# Side-chain replacements in a minibinder against a PaaI family thioesterase

The target was a PaaI family thioesterase from Nitratireductor sp.

Target sequence: MKNSLEGAAFKIPDTPMRRWLQFDATEQPDVFRMTFDDRHIGNPFIRALHGGVVGSMVEMSAEMLVRSLAQPGQSVELVSSAIDYIRVTKDVDLFARPALVRQGRRLVFAEVWCWQDSEELPVARGNCTIRIF

Starting binder sequence: DRYFKMMLRFYEFDLKFLFGKDPYYKKLSKLQKKVIKLAEENMEKPDKKLIKKIDKLFKKMLKIAKKSKNPFLLKFFLLMKKAFIEYFPEENS

The predicted pose of the binder on its target:
């Protein structure tokens, strides 16, 4: 299914967290990348990504999808999320693909899959509830 | 910012999860909570006095963490300091 991320001149907002996370679009319109830096490490023993980094990747990716669905002048607000941490992460880039689950009148429900080495071996999955108003 | 608040909760969780049995955990946890509270208050209206207080608390935590037989405790707080510094841009950069 073609999403709004592909069809419009979509621009990721320049926020402190976007810069800190090093969150960017990729050549695939529905895939986002966190470029790894040591700042993203949470567990120094195994050099695994901070859980909040993975969580931010889930939530920010879902927000970008929903922003692409919003009309000019509308606001987007994340209401809640639930994140499943599936595999131990590594000190490399993190990718995320948000997908629309359901779009209601005021609420959008999105699912996000995250991976590092291969999309077939996800490291995390999240569900986000996002309000458009 | 909700993202930064999420990061702060994971720092508290990770300290307990990874180092809860370390002899210095209780003292470091108390100081970590202080720096996290200051960071949350500084989020909306950062000023140099609060940022200097945060830096001073990190200096205390690093000094204590250096005493542990577990060298990863010091690495944990060095990584946390780096994350905080790079989130709150300084006046000179």
């Amino acid at each position: 299914m073609k999403n709004s991320l592909e069809g419009a001149a979509f621009k990721i907002p320049d926020t402190p967290m976007r810069r800190w996370l090093q969150f960017d679009a990729t050549e695939q319109p529905d895939v986002f990348r966190m470029t790894f830096d040591d700042r993203h490490i949470g567990n120094p023993f195994i050099r695994a990504l901070h859980g909040g980094v993975v969580g931010s990747m889930v939530e920010m990716s879902a927000e970008m999808l929903v922003r692409s669905l919003a009309q000019p002048g509308q606001s987007v607000e994340l209401v809640s999320s639930a994140i499943d941490y599936i595999r131990v992460t590594k000190d490399v880039d993190l990718f995320a693909r948000p997908a629309l689950v359901r779009q209601g009148r005021r609420l959008v429900f999105a699912e996000v899959w995250c991976w590092q080495d291969s999309e077939e071996l996800p490291v995390a999955r999240g569900n986000c509830t996002i309000r458009i108003f | 910012d909700r993202y930064f608040k999420m990061m702060l909760r994971f720092y508290e969780f990770d300290l307990k999860f990874l180092f809860g049995k370390d002899p210095y955990y209780k003292k470091l946890s108390k100081l970590q909570k202080k720096v996290i509270k200051l960071a949350e208050e500084n989020m909306e209206k950062p000023d140099k006095k609060l940022i200097k207080k945060i830096d001073k608390l990190f200096k205390k935590m690093l000094k204590i963490a250096k005493k542990s037989k577990n060298p990863f405790l010091l690495k944990f707080f060095l990584l946390m300091k780096k994350a905080f510094i790079e989130y709150f841009p300084e006046e000179n950069s």

All structures and effects on binding described here were computed, and none was measured.

## Round 1: R2Q

The starting design served as the first lead. Its R2, in helix 1, formed a salt bridge with target E59 and lay against L78. The R2Q change sharply decreased predicted affinity, and the variant could not be placed reliably on the target. Glutamine is neutral and shorter, so the missing charge pair was a likely cause.

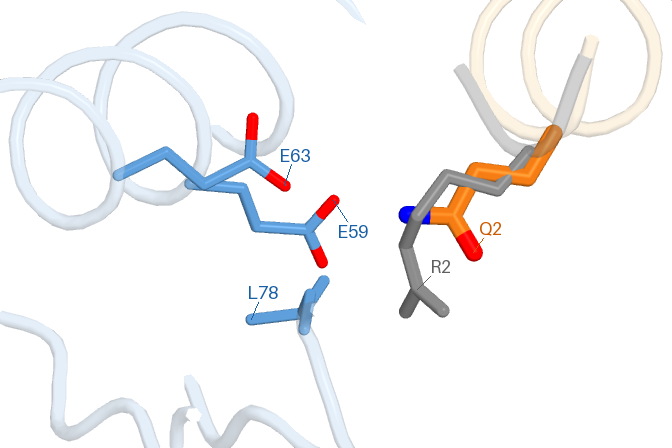
R2Q near target E59, E63 and L78, with the old side chain gray, the new one orange and target residues blue. Each close-up shows one of several predicted models, with close polar atoms joined by dashes; some don't hold up in repeat predictions, and the text doesn't count them.

## Round 2: Y87A

Binder Y87, in helix 4, rested on target P16, M17 and W20. As a result of Y87A, predicted affinity was lost. Alanine only grazed W20, and binder M7 lost contact with target V53. A methyl group was probably too small to cover this hydrophobic patch.

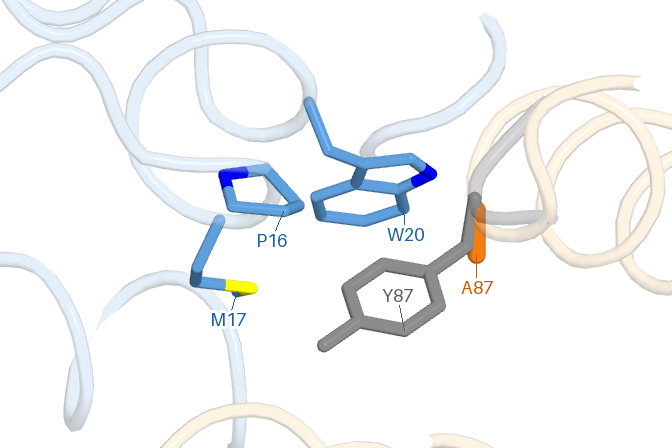
Y87A beside target P16, M17 and W20.

## Round 3: M7E+F72W

Binder M7, in helix 1, nestled among target W20, H50, G52 and V53, while F72, in helix 4, met target P44 and F45. The variant's predicted affinity decreased greatly, and no dependable pose emerged. Burying a carboxylate at position 7 would probably be costly, although the bulkier tryptophan may also have interfered.

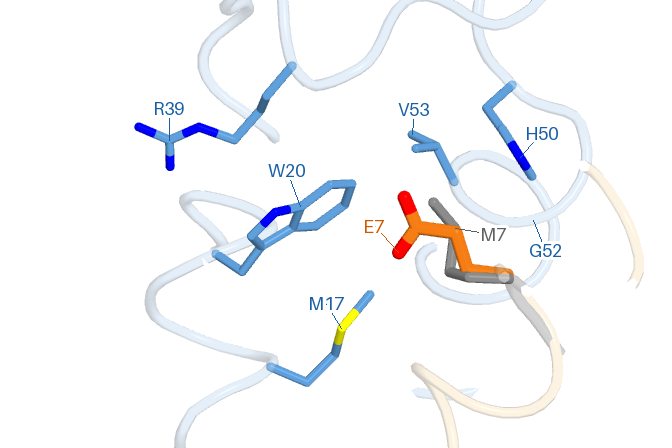
M7E near target W20, H50, G52 and V53, overlaid on the earlier pose.

## Round 4: N70Q

Binder N70, in a loop, touched target F45. Next to the current lead, N70Q was predicted to bind far worse, and its placement was uncertain. That contact hardly explained so large an effect from one added methylene. Asparagine often caps the start of a helix, a role glutamine might have filled poorly.

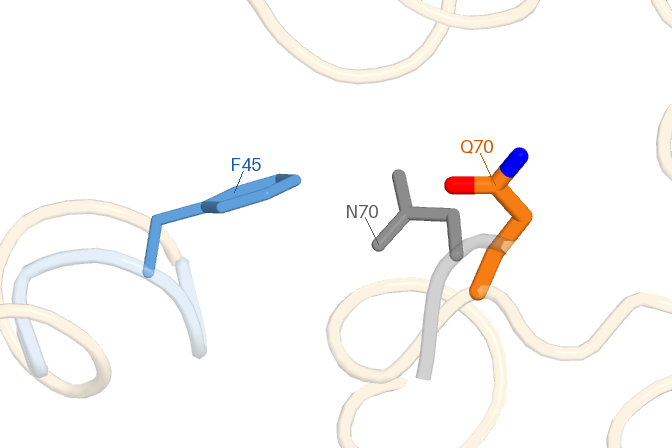
N70Q beside target F45, overlaid on the earlier pose.

## Round 5: Y87E

This replacement put an acid in place of binder Y87, the ring covering target P16, M17 and W20. The change greatly decreased predicted affinity and left no credible pose. Considered alongside Y87A, it suggested that a charge on this nonpolar patch cost more than simply leaving it uncovered.

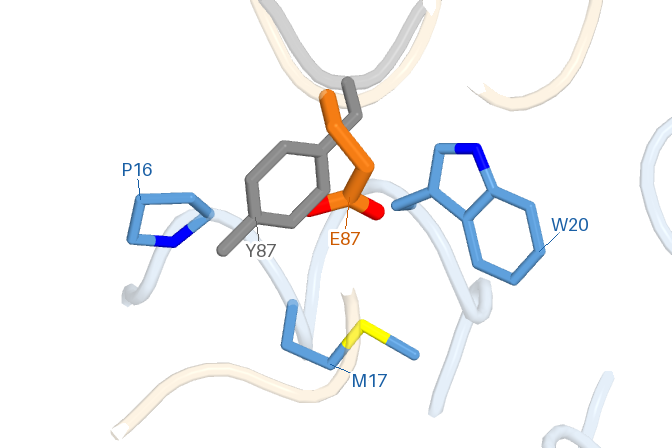
Y87E near target P16, M17 and W20, overlaid on the earlier pose.

## Round 6: E86Y+Y87V

Binder E86, in helix 4, made a salt bridge with target R39 but lay near the similarly charged D37; its neighbor Y87 covered target P16, M17 and W20. With both replaced, predicted affinity was lost.

Y86 leaned on target W20 and R39 and hydrogen-bonded to the latter, but V87 made no lasting contact, and binder K82 lost its salt bridge to target D37. Removing the ring at position 87 again seemed a plausible cause, though the two effects could not be separated.

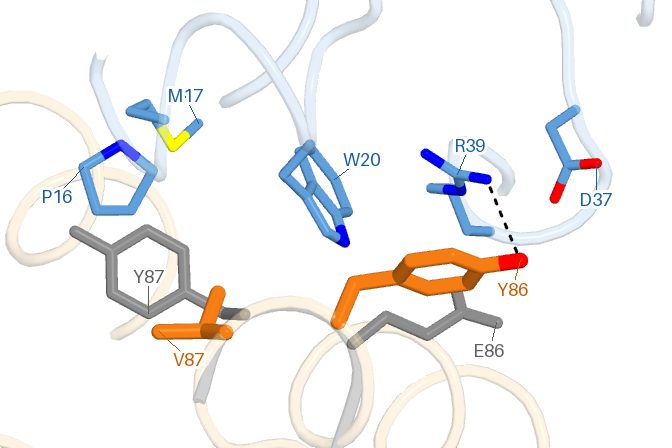
E86Y+Y87V with target P16, M17, W20, D37 and R39.

## Round 7: E86L

Binder E86, situated between the opposite charges of target D37 and R39, was next replaced alone. The E86L variant's predicted affinity increased, and it became the current lead. Leucine still lay against R39, giving up the salt bridge but also the repulsion from D37. The attraction had apparently been dispensable in this setting, where leucine could pair with the aliphatic part of the arginine.

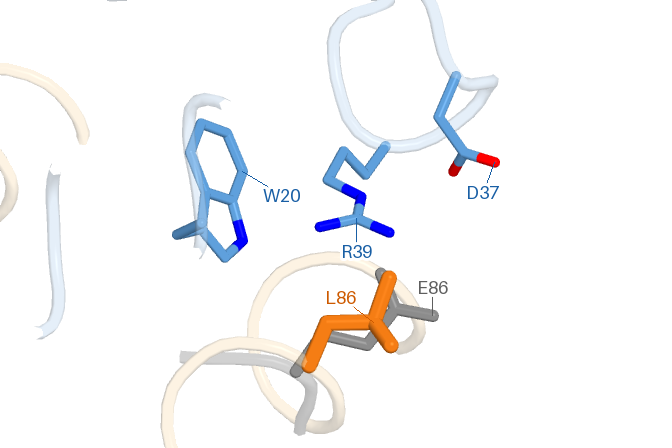
E86L with target W20, D37 and R39.

## Round 8: F19I

Binder F19, in helix 1, contacted target F45. Next to the current lead, F19I was predicted to bind far worse. Isoleucine did not stay in contact with the target, and binder L18 came away from target N43 and F45. Hydrophobicity alone seemed insufficient here, with the ring's reach or shape supporting its neighbor too.

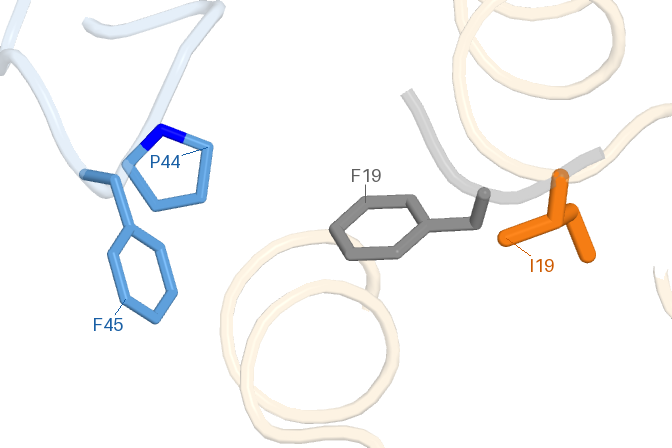
F19I near target P44 and F45.

## Round 9: D55K+F72Y

Binder D55, in helix 3, had no regular contact with the target, whereas F72 lay on target P44 and F45. Together the changes increased predicted affinity, and both were carried forward.

Y72 preserved the ring's contacts, K55 remained off the interface, and binder M7 now reached target M17. The contacts did not reveal which replacement helped; the charge reversal could have acted indirectly through the binder's fold.

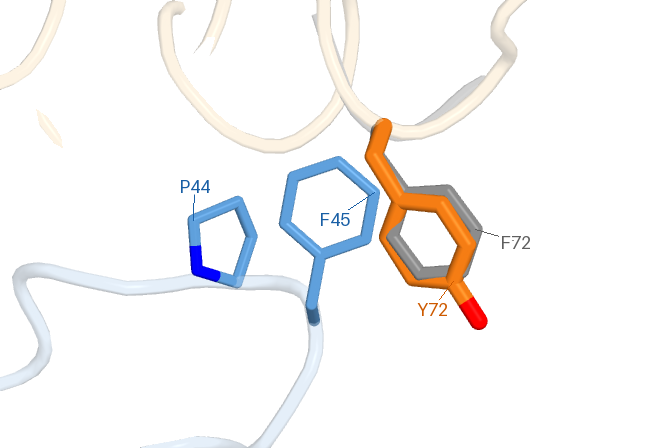
F72Y beside target P44 and F45.

## Round 10: M7I

Binder M7 now touched target M17, W20, H50, G52 and V53, with a backbone hydrogen bond to H50. As a result of M7I, predicted affinity was gained, making this variant the current lead. Isoleucine retained all these interactions, and binder F4 settled against target M17 and W20. The stiffer, branched side chain may have filled the site while seating helix 1 more favorably.

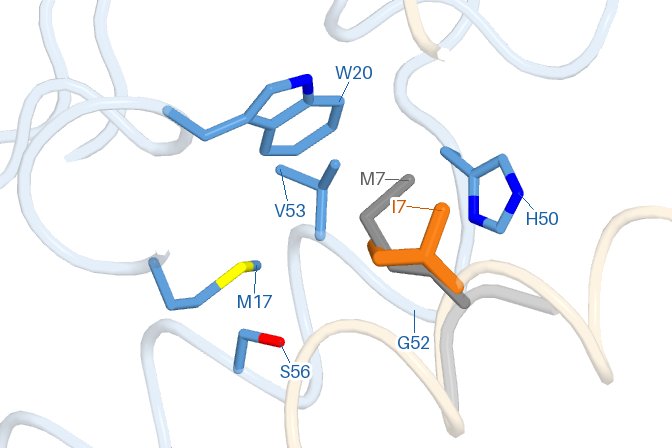
M7I among target M17, W20, H50, G52 and V53.

## Round 11: I7V+L18R+Y72H+L86E

Binder I7 occupied the site around target W20 and H50, L18 in helix 1 touched target N43 and F45, Y72 met target P44 and F45, and L86 rested on target R39. The combined variant's predicted affinity decreased.

V7 no longer reached target M17 or V53, R18 and binder F19 both lost target F45, and H72 lost target P44. E86 restored both the attraction to target R39 and the repulsion from D37. Thinner hydrophobic packing was a reasonable explanation, but no single replacement could be blamed.

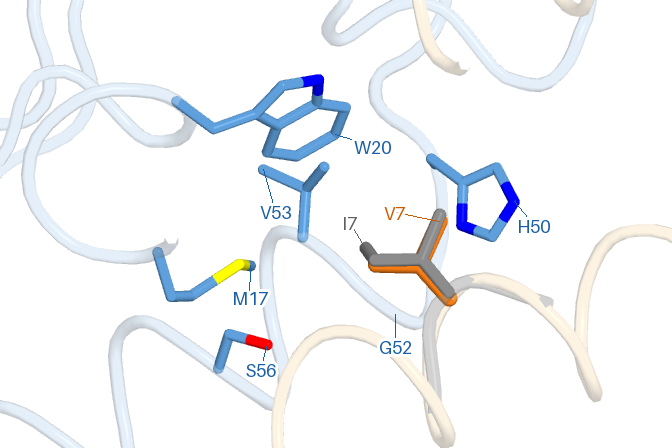
I7V among target M17, W20, H50, G52 and V53.

## Round 12: F19E

Binder F19, a partner of target F45, was exchanged for an acid. Next to the current lead, the variant was predicted to bind much worse. E19 made no persistent contact, binder L18 lost target N43, and binder F76 lost target P44. As with isoleucine, removing the ring appeared to loosen the wider grip on this target loop.

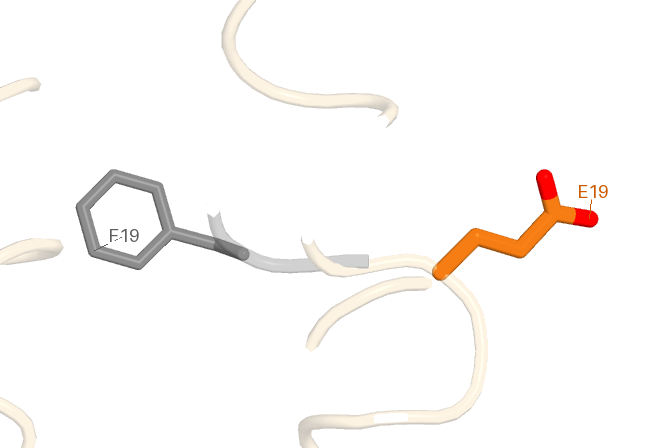
F19E, with the earlier binder overlaid on the new pose and no target residue near enough to draw.

## Round 13: Y3H+F10Q

In helix 1, binder Y3 lay across target M17, S56, E59 and M60 and hydrogen-bonded to E63, while F10 covered target H50, G51 and G52. The paired change decreased predicted affinity.

H3 kept target M17 and S56 and hydrogen-bonded to E59, but lost M60 and E63. Q10 merely brushed target H50 and G52, and binder I7 lost its backbone bond to H50. Glutamine may have surrendered the ring's packing without supplying a firm polar interaction, although its effect was not isolated.

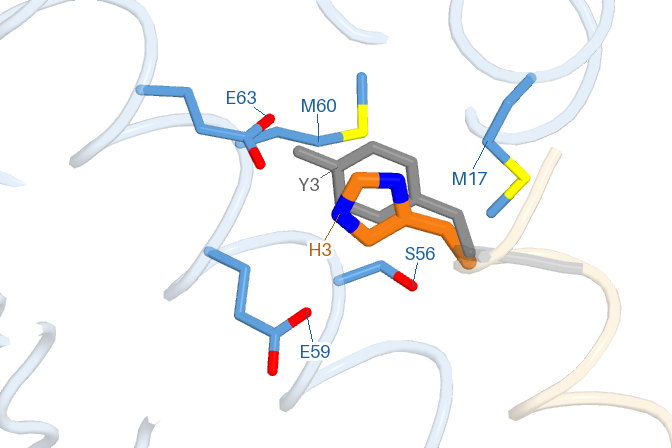
Y3H with target M17, S56, E59, M60 and E63.

## Round 14: Y3M+I7P

Binder Y3 spanned the target surface from M17 to E63, and I7 sat by target W20 with its backbone bonded to H50. As a result of these replacements, much predicted affinity was lost, and the binder had no well-defined pose. Proline lacks an amide hydrogen and probably distorted helix 1, though methionine may have contributed.

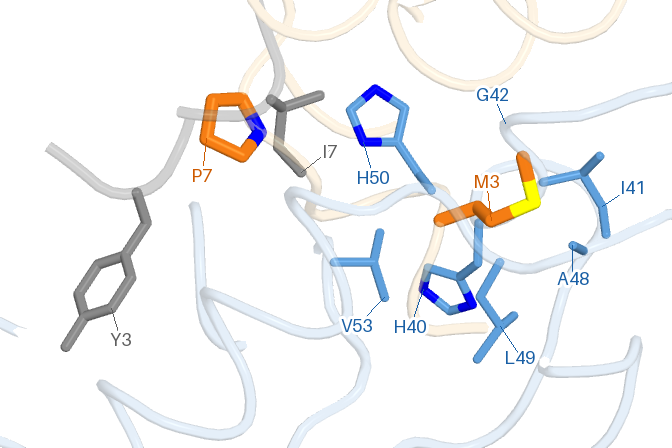
I7P+Y3M near target I41, G42, H50 and V53, overlaid on the earlier pose.

## Round 15: Y3R+F76L

Binder Y3 bordered the acidic target residues E59 and E63, and F76, in helix 4, rested on target P44. The variant's predicted affinity decreased.

R3 formed salt bridges with both glutamates and kept target M17, S56 and M60, while L76 still touched target P44. However, binder R2 lost target L78, and binder I7 lost its backbone bond to target H50. The new charge pairs apparently failed to offset a shift in helix 1, the smaller residue at position 76, or both.

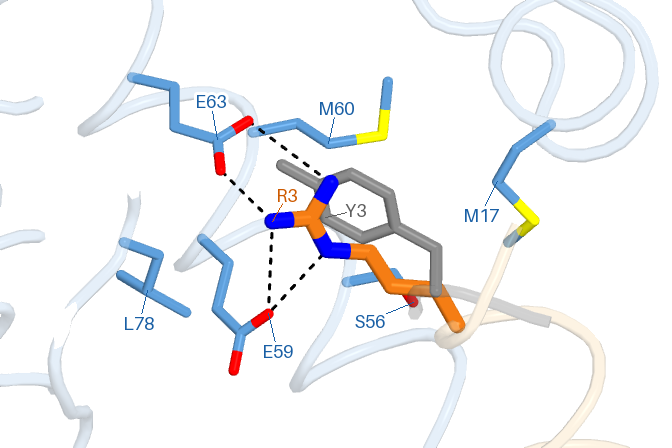
Y3R with target M17, S56, E59, M60 and E63.

## Round 16: Y3Q+F10E+L18M+L86D

Binder Y3 lay by target M17, S56 and E59, F10 covered target H50 through G52, L18 met target N43 and F45, and L86 touched target R39. Next to the current lead, this variant was predicted to bind better, and all four replacements were retained.

Q3 kept target M17 and S56 and hydrogen-bonded to E59. E10 formed hydrogen bonds with target H50 and the backbone of G51 and G52, and binder Y11 also bonded to H50. M18 added target P44 to its contacts, while D86 made a salt bridge with target R39 despite the nearby D37.

Backbone amides at the start of a helix, as at target G51 and G52, often welcome a carboxylate. This might explain why E10 engaged where Q10 had not, but the gain could be assigned only to the combination.

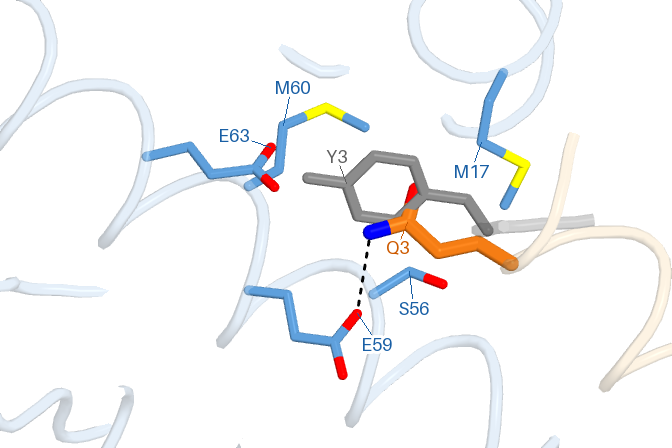
Y3Q with target M17, S56, E59, M60 and E63.

## Round 17: R2Q+F4E

Binder R2 still paired with target E59, and F4 lay against target M17 and W20. The double change steeply decreased predicted affinity, leaving no trustworthy pose. R2Q alone had done the same in the starting design, so it may have sufficed; an acid facing the hydrophobic patch could have added to the loss.

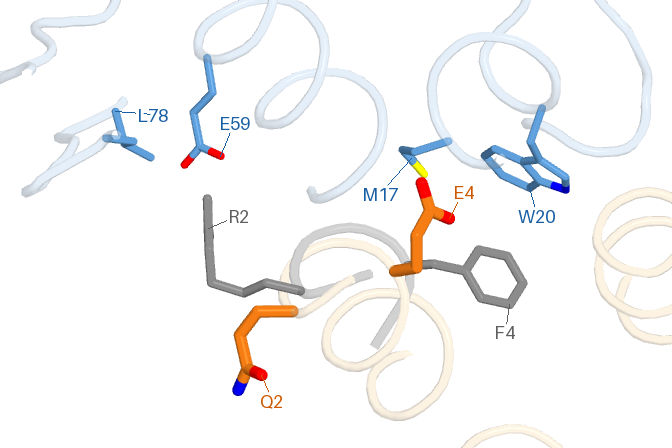
R2Q+F4E near target M17, W20, E59 and L78, overlaid on the earlier pose.

## Round 18: Q32N

Binder Q32, in helix 2, made no sustained contact with the target. As a result of Q32N, predicted affinity fell steeply, and the pose became uncertain. Interface contacts offered no explanation. Asparagine favors helices less than glutamine does and might have unsettled the fold.

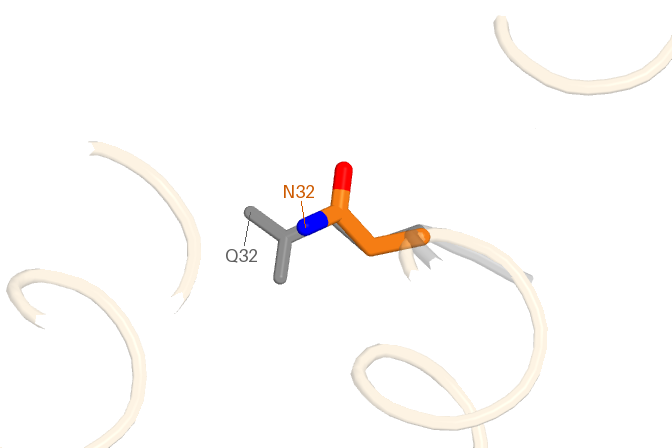
Q32N, overlaid on the earlier pose, with no target residue near enough to draw.

## The final design and the target's preferences

The best design came from round 16 and differed from the start by Y3Q+M7I+F10E+L18M+D55K+F72Y+E86D. It was predicted to bind far better than the starting binder, with a confidently modelled interface.

Final binder sequence: DRQFKMILREYEFDLKFMFGKDPYYKKLSKLQKKVIKLAEENMEKPDKKLIKKIKKLFKKMLKIAKKSKNPYLLKFFLLMKKAFIDYFPEENS

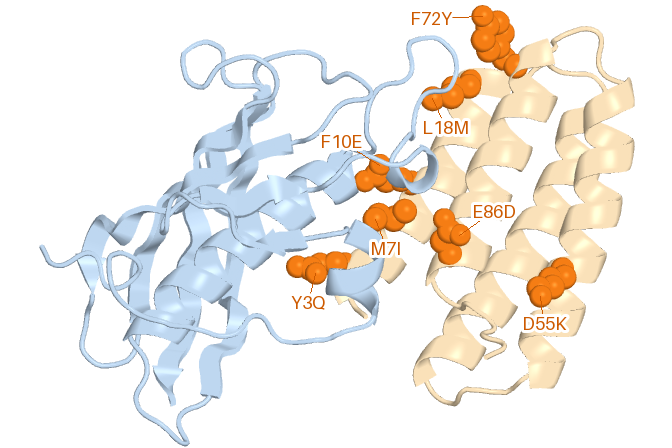
The final complex, with the target pale blue, the binder pale orange and side chains differing from the start shown as orange spheres.

The predictions favored an interface carried by binder helices 1 and 4. The target's hydrophobic surface around M17 and W20 suited isoleucine at binder position 7 and a large ring at 87, supported by F4. The target loop from N43 to F45 suited phenylalanine at binder position 19, with M18, Y72 and F76 alongside and N70 left in place.

Among polar contacts, the predictions favored arginine at binder position 2, opposite target E59. Glutamine at 3 and glutamate at 10, the latter bonded to target H50 through G52, were supported only as part of a combination. Binder position 86, facing target R39, was more permissive: leucine helped on its own, and aspartate appeared in the best design.

The predictions disfavored acidic or smaller side chains at binder positions 19 and 87 and, less certainly, an acid or proline at 7. Extra salt bridges did not guarantee improvement, and even conservative replacements at binder N70 and Q32 were predicted to be costly.